The target is NleH, a type III secretion effector from Enterobacteriaceae, and the sequence used may cover just one domain: MQLLAGNVIGKGGNAVVYEDAEDATKVLKMFTTSQSNEEVTNEVRCFNQYYGAGSAEKIYGDNGDIIGIRMNKINGESLFNISSLPVQAEHAIYDMFDRLEQKGILFIDTTETNVLYDRVRNEFNPIDISSYNVSDRSWSESQIMQSYHGGKQDLISVVLSKI

The starting design is a 73-residue helical minibinder: SPAKLFVKNYKRYLKRKLREMGLTEENIDKLISAVEKVLEDDAGGKVTPDELIEVAEEFDKRAEELQERQRRQ

The two are predicted to dock like this:
Amino acid sequence: MQLLAGNVIGKGGNAVVYEDAEDATKVLKMFTTSQSNEEVTNEVRCFNQYYGAGSAEKIYGDNGDIIGIRMNKINGESLFNISSLPVQAEHAIYDMFDRLEQKGILFIDTTETNVLYDRVRNEFNPIDISSYNVSDRSWSESQIMQSYHGGKQDLISVVLSKI
Amino acid sequence: SPAKLFVKNYKRYLKRKLREMGLTEENIDKLISAVEKVLEDDAGGKVTPDELIEVAEEFDKRAEELQERQRRQ
Repeated sequence: MQLLAGNVIGKGGNAVVYEDAEDATKVLKMFTTSQSNEEVTNEVRCFNQYYGAGSAEKIYGDNGDIIGIRMNKINGESLFNISSLPVQAEHAIYDMFDRLEQKGILFIDTTETNVLYDRVRNEFNPIDISSYNVSDRSWSESQIMQSYHGGKQDLISVVLSKI
Repeated sequence: SPAKLFVKNYKRYLKRKLREMGLTEENIDKLISAVEKVLEDDAGGKVTPDELIEVAEEFDKRAEELQERQRRQ
């Protein structure tokens, strides 16, 4: 895979996001800190599970290490940067969680920086998708659902506070 | 990390539970902060999911005891 990075679109704690110079429908999320192979594999899997097969793929460096993720450019403005939302956004945030749940995703990282709002379509779109695993024996299903509910309701409250 | 995110979201769940018990936002924040400070020494400055669950169970026990006292008055 030949990749050329364009302009920087955003920065996070673990990565810098660039335009894909070869394809305007894609972005390059390039890691700035070491990431476990399992964590990256899970991020790619969840993104493809939600947005469809081929929406995201790993980027490998010259030595075979995973150095980033190439993924579809997602429409919208970061919820973090939005101070005012229209009243229909309430319906849209519930719809986002319904879509995630229908696809078997219990969205973990429910922060304002991980969700974009598309005003034209009245849609919230997650961009850093990871899921609780109810089969993980580290904690009970009840504990998982309580934690999930805490994060879900917090993000819903943030959206409502901006209406 | 998944454990860090679990703890973050579990704190949100616990705060909602404390609001249902009638605590003010200021007292909720003070209580959560005090508990986190006590637990951080054992976890190298981090609160684990199991420690938060234990705190939530203790709050449930104390809330039940207070409600029982109020019913008897």

Helix 1 makes most of the contact. Its L5, F6 and N9 lie against a target patch that includes I108, Y132, W139 and S147, while Y10, R12, Y13 and R16 follow the target's helical stretch from Q146 to D154. From helix 3, I53 reaches target Q143. Throughout, residues numbered above 100 are the target's and all others are the binder's.

All structures are modeled, and each outcome is a prediction from a computed interface score, not a measurement. Each variant is made from and compared with the working design, the best one so far.

## Variant 1: P49I

P49, in helix 3, only grazes target W139. With isoleucine there the score is essentially unchanged, and proline stays. The new side chain makes similarly faint contact, so it probably buries little extra surface.

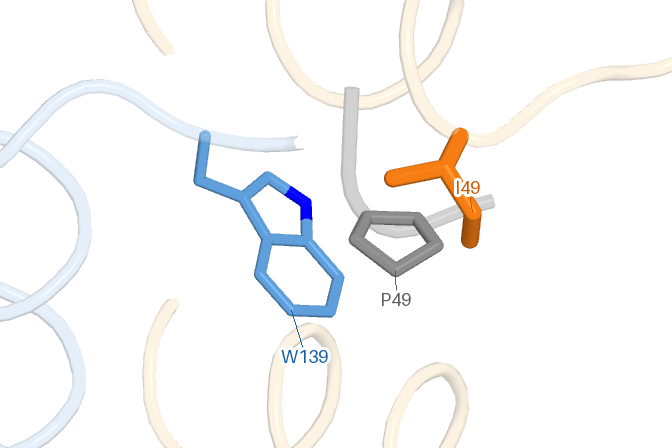
P49I beside target W139, with the old side chain gray, the new one orange and target residues blue. Here and below, any dashes link polar atoms that lie close in one sampled model; the description keeps to bonds found in a majority of the models.

## Variant 2: Y13T+I53T

Y13 rests against target Q146 and hydrogen-bonds to it, while I53 touches Q143. Two threonines bring a large predicted loss. The binder can no longer be placed reliably; the shorter side chains may not reach their partners, though neither mutation can be blamed alone.

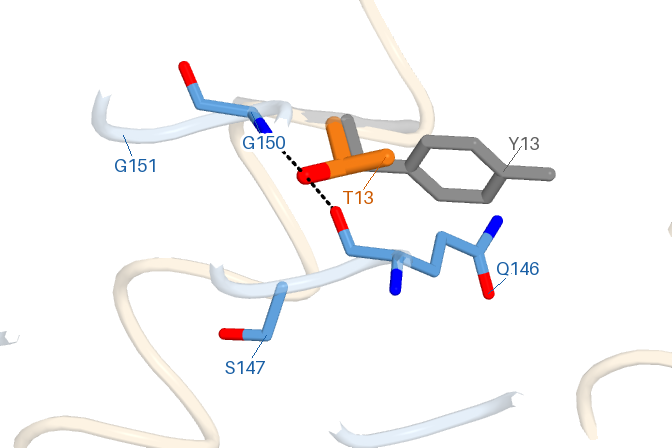
Y13T with target Q146, S147, G150 and G151.

## Variant 3: R16E

R16 lies against target Q153, and glutamate reverses its charge. The variant is far inferior by the score and has no dependable binding geometry. Repulsion from nearby target D154 is a plausible cause.

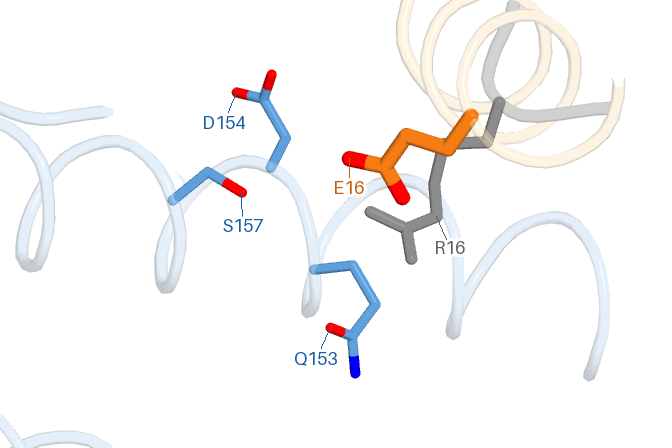
R16E near target Q153, D154 and S157.

## Variant 4: L5N

L5 covers the target's loop residues I108 and D109. Asparagine gives a large predicted loss, leaving the binder's position uncertain. Although similar to leucine in size, it is polar and probably a poor partner for hydrophobic I108.

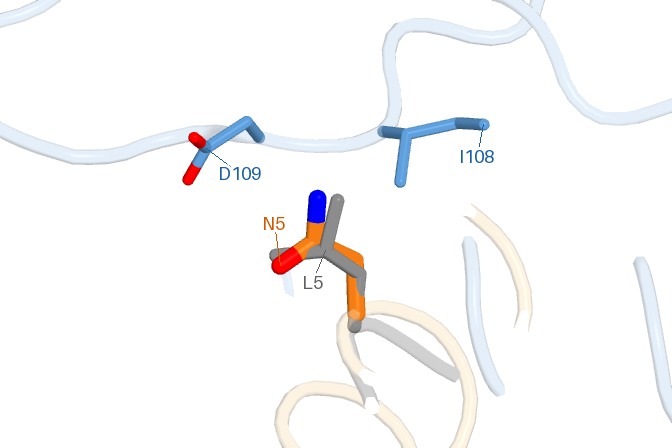
L5N beside target I108 and D109.

## Variant 5: Y13H

Histidine replaces the tyrosine that touches and hydrogen-bonds to target Q146. By the score this is far inferior, and no convincing complex emerges. The smaller ring may be unable to reproduce tyrosine's reach and contact surface.

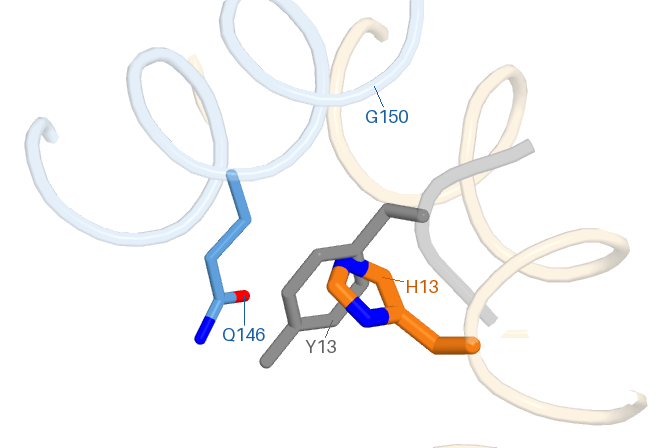
Y13H with target Q146 and G150.

## Variant 6: F6N+I53N

F6 nestles among target Y132, W139, Q143, I144 and S147, and I53 meets Q143. Changing both to asparagine produces a large predicted loss. The model finds no reliable placement, plausibly because hydrophobic surface is gone, but the two effects cannot be separated.

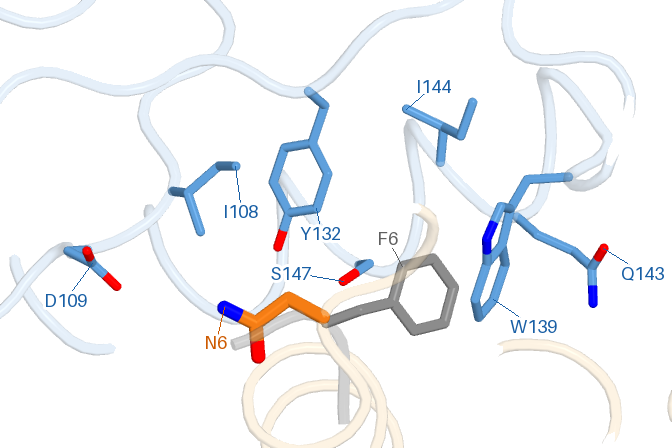
F6N amid target Y132, W139, Q143, I144 and S147.

## Variant 7: R16L

The arginine against target Q153 becomes leucine. The result is a predicted gain, and R16L joins the working design. Leucine keeps the Q153 contact, while Y13 now also touches target H149. Position 16 had no salt bridge to lose, and a compact nonpolar group may fit better against the carbon chain of Q153.

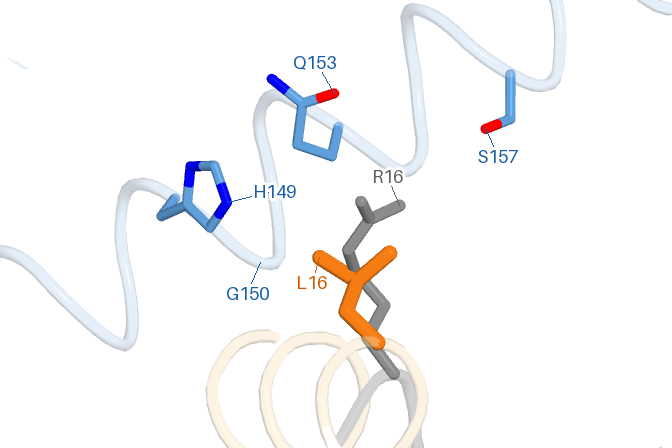
R16L with target H149, G150, Q153 and S157.

## Variant 8: N9Q

N9 hydrogen-bonds to target Y132 and the backbone of I108, and sits against S147 and G151. Glutamine proves far inferior by the score, with no trustworthy pose. It offers the same amide one carbon farther out, which suggests that this site demands an exact length.

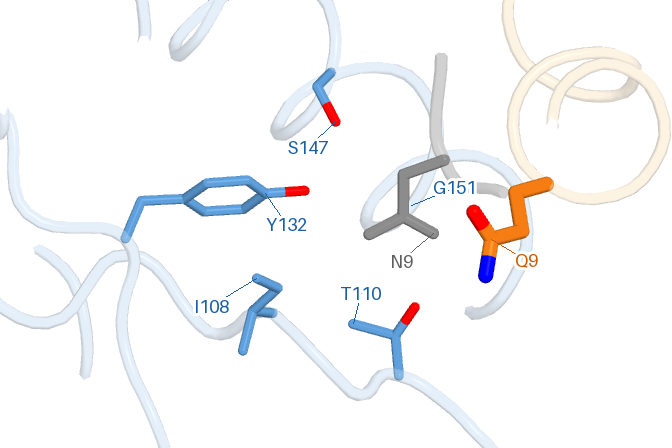
N9Q among target I108, T110, Y132, S147 and G151.

## Variant 9: R12K

R12 lies across target G150 and D154, forming a salt bridge with the latter. Lysine is far superior by the score and is carried forward with R16L. It makes the same contacts, salt bridge included, so these do not explain the gain. Its slimmer tip may simply be easier to accommodate.

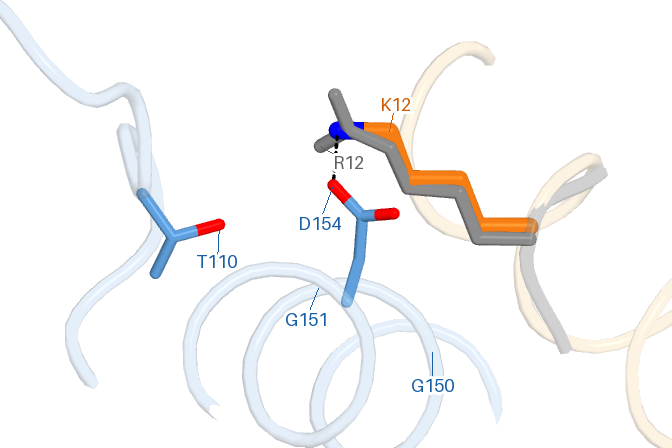
R12K near target T110, G150, G151 and D154.

## Variant 10: Y13L

In the working design, Y13 touches target H149 as well as its hydrogen-bond partner Q146. A large predicted loss follows the change to leucine, and the binding mode becomes uncertain. Hydrophobicity alone seems insufficient here, as leucine has neither the ring nor the hydroxyl.

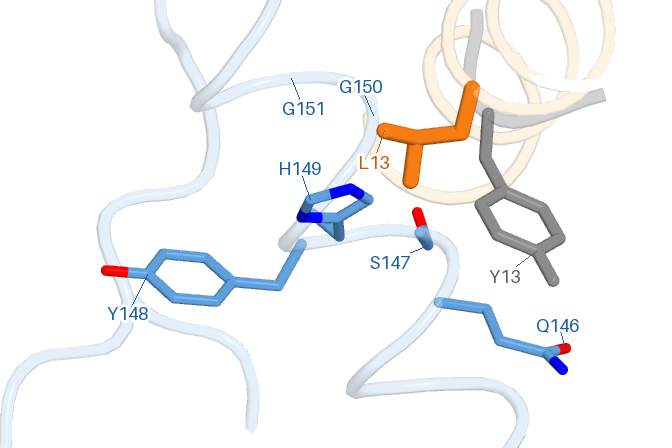
Y13L alongside target Q146 through G151.

## Variant 11: F6P+Y13F

Proline replaces F6, which sits by target Y132 and W139 and has a backbone hydrogen bond to S147; phenylalanine replaces Y13, the partner of Q146. The pair is far inferior by the score and cannot be placed with confidence. Proline may distort helix 1, so the cost of removing the tyrosine hydroxyl remains unknown.

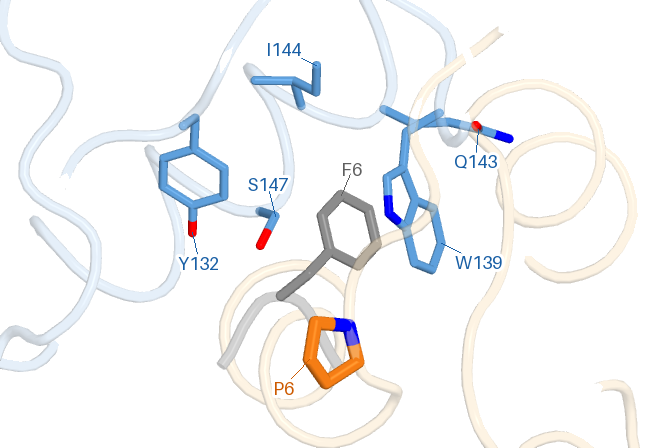
F6P with target Y132, W139, Q143, I144 and S147.

## Variant 12: F6I

Isoleucine replaces the ring that contacts target Y132, W139, Q143, I144 and S147. The score stays about level, and F6 is retained. I6 keeps Y132, W139 and the backbone hydrogen bond to S147, although the other packing goes and Y10 loses a backbone hydrogen bond to S147. A hydrophobic group reaching the two target aromatics may be enough.

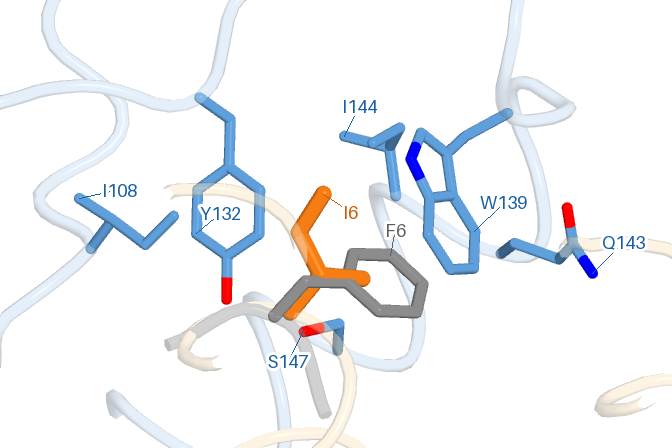
F6I amid target I108, Y132, W139 and S147.

## Variant 13: F6P+N9L

These mutations alter both F6, beside target Y132 and W139, and N9, which hydrogen-bonds to I108 and Y132. Together they cause a large predicted loss, with no credible complex. Proline could disrupt the helix and leucine cannot make the amide's bonds; either might be responsible.

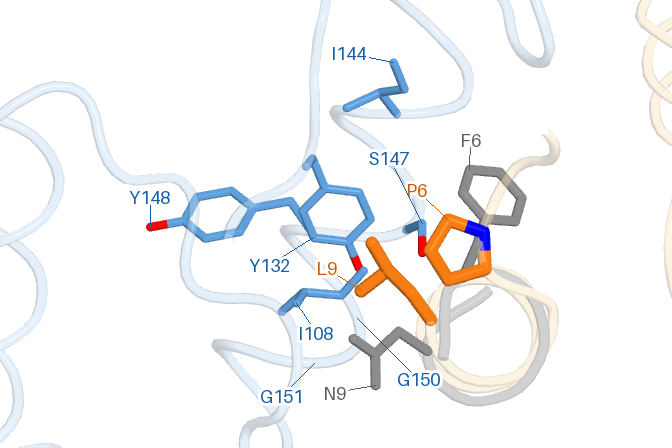
F6P+N9L with target I108, Y132, I144, S147 and G151.

## Variant 14: K12S

K12 contacts target G150 and forms the salt bridge to D154. Serine scores about the same, so lysine stays. S12 still touches G150 and now hydrogen-bonds to D154, suggesting that a small polar group can stand in for the positive charge.

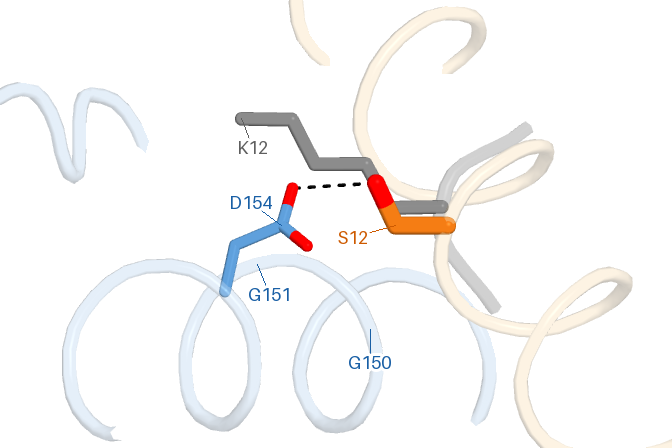
K12S beside target G150, G151 and D154.

## Variant 15: L5A

The leucine over target I108 and D109 is trimmed to alanine. This variant is inferior by the score. A5 only brushes I108, Y132 and S147; elsewhere, F6 loses contact with I144 and Y10 gains a hydrogen bond to Q146. A methyl group probably covers too little of the loop.

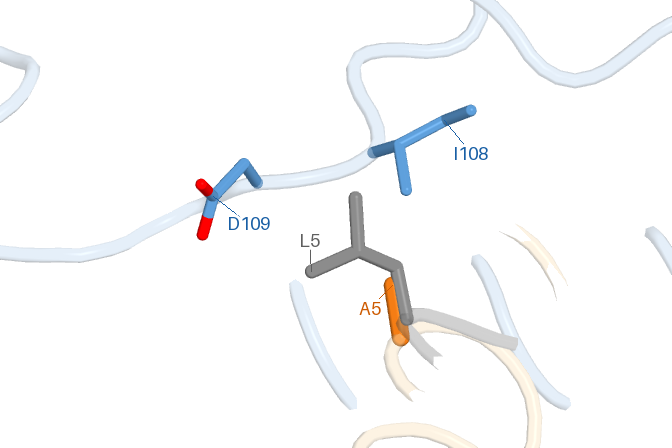
L5A next to target I108 and D109.

## Variant 16: D42F+I53D

D42, in helix 2, lies against target W139, while I53 by now only skims Q143. The combination yields a predicted gain, and both mutations enter the working design. F42 rests on W139 and D53 hydrogen-bonds to Q143, although F6 loses its I144 contact. An aromatic neighbor should suit tryptophan, and a carboxylate should suit glutamine's amide, but neither mutation is tested alone.

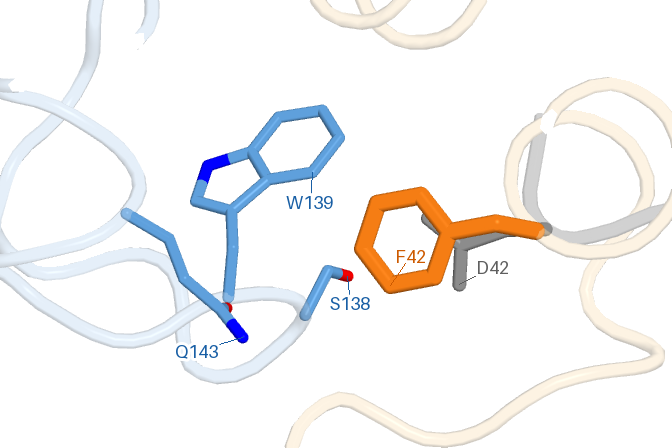
D42F with target S138, W139 and Q143.

## Variant 17: Y10R+Y13Q

Y10 sits against target S147, and Y13 touches and hydrogen-bonds to Q146. Replacing both leaves the design far inferior by the score, without a reliable pose. This fits the other losses at position 13 and says little about Y10R itself.

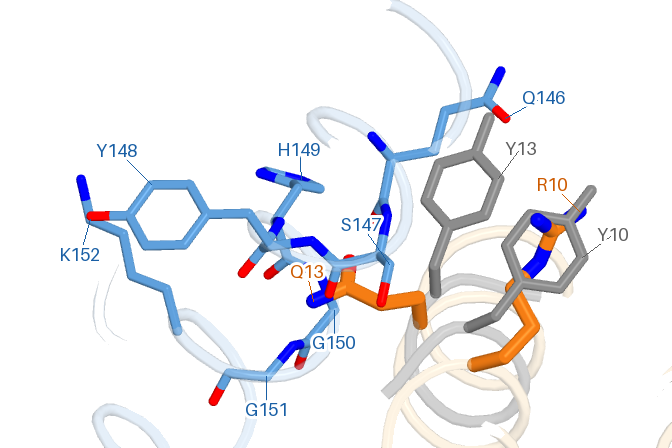
Y10R+Y13Q alongside target Q146 through K152.

## Variant 18: L5S+K12R

Serine replaces the leucine on target I108 and D109, and arginine replaces the lysine paired with D154. The outcome is a predicted loss. S5 makes only glancing contact with I108 and Y132, while R12 keeps the salt bridge. Both may contribute, since shrinking L5 and having arginine at 12 each score lower in single comparisons.

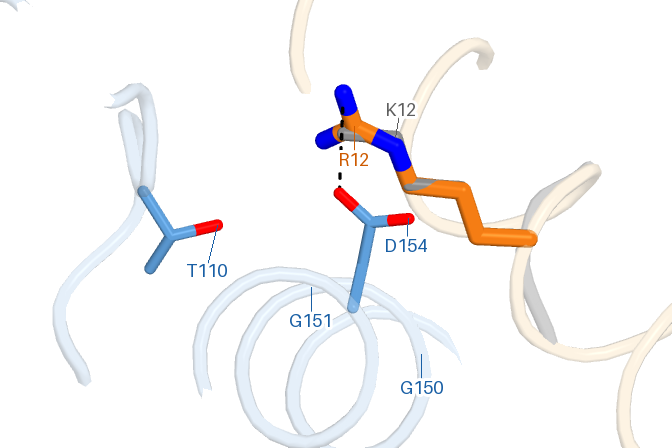
K12R near target T110, G150, G151 and D154.

## Variant 19: N9L

Leucine alone now replaces the asparagine that hydrogen-bonds to target Y132 and the I108 backbone. The predicted loss is large, and the binder's placement is uncertain. Since the two side chains are similar in size, the missing hydrogen bonds are the likely cause.

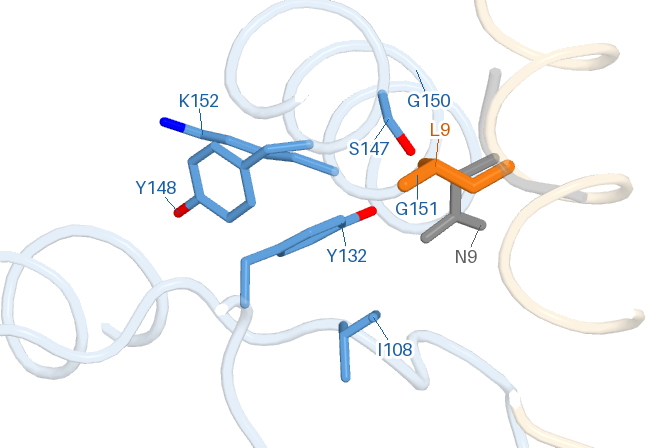
N9L among target I108, Y132, S147 and G151.

## The final design and what the predictions favor

The best design overall carries R12K+R16L+D42F+I53D: SPAKLFVKNYKKYLKLKLREMGLTEENIDKLISAVEKVLEDFAGGKVTPDELDEVAEEFDKRAEELQERQRRQ

It is far superior to the start by the score, and its interface is modeled with confidence.

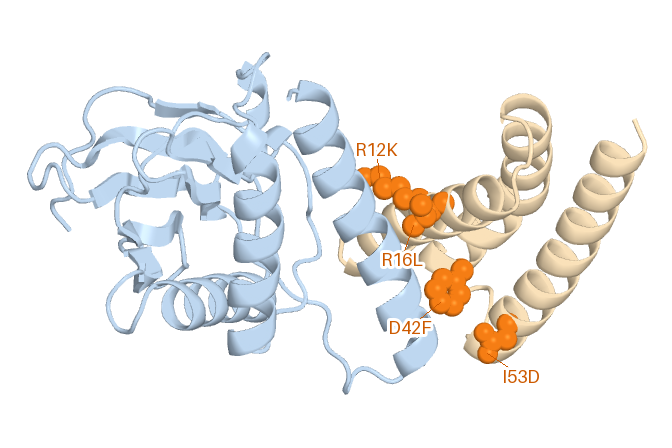
The final complex, with the target pale blue, the binder pale orange and side chains that differ from the start as orange spheres.

Against NleH, the predictions favor an interface carried by positions 5, 6, 9 and 13 of helix 1. Position 5 does best with leucine covering target I108, and position 6 with a sizable hydrophobic group, phenylalanine or isoleucine, against Y132 and W139. Position 9 calls for asparagine, bonded to Y132 and the I108 backbone, and position 13 for tyrosine against Q146.

Around this core, the score prefers lysine or serine at 12, facing target D154, and leucine at 16, against H149 and Q153. F42 on W139 and D53 bonded to Q143 are favored as a pair.

The predictions argue against small or polar residues at 5, a longer amide or leucine at 9, arginine at 12, replacing the tyrosine at 13 and glutamate at 16. Proline and asparagine at 6 also look unfavorable, though they appear only alongside other mutations.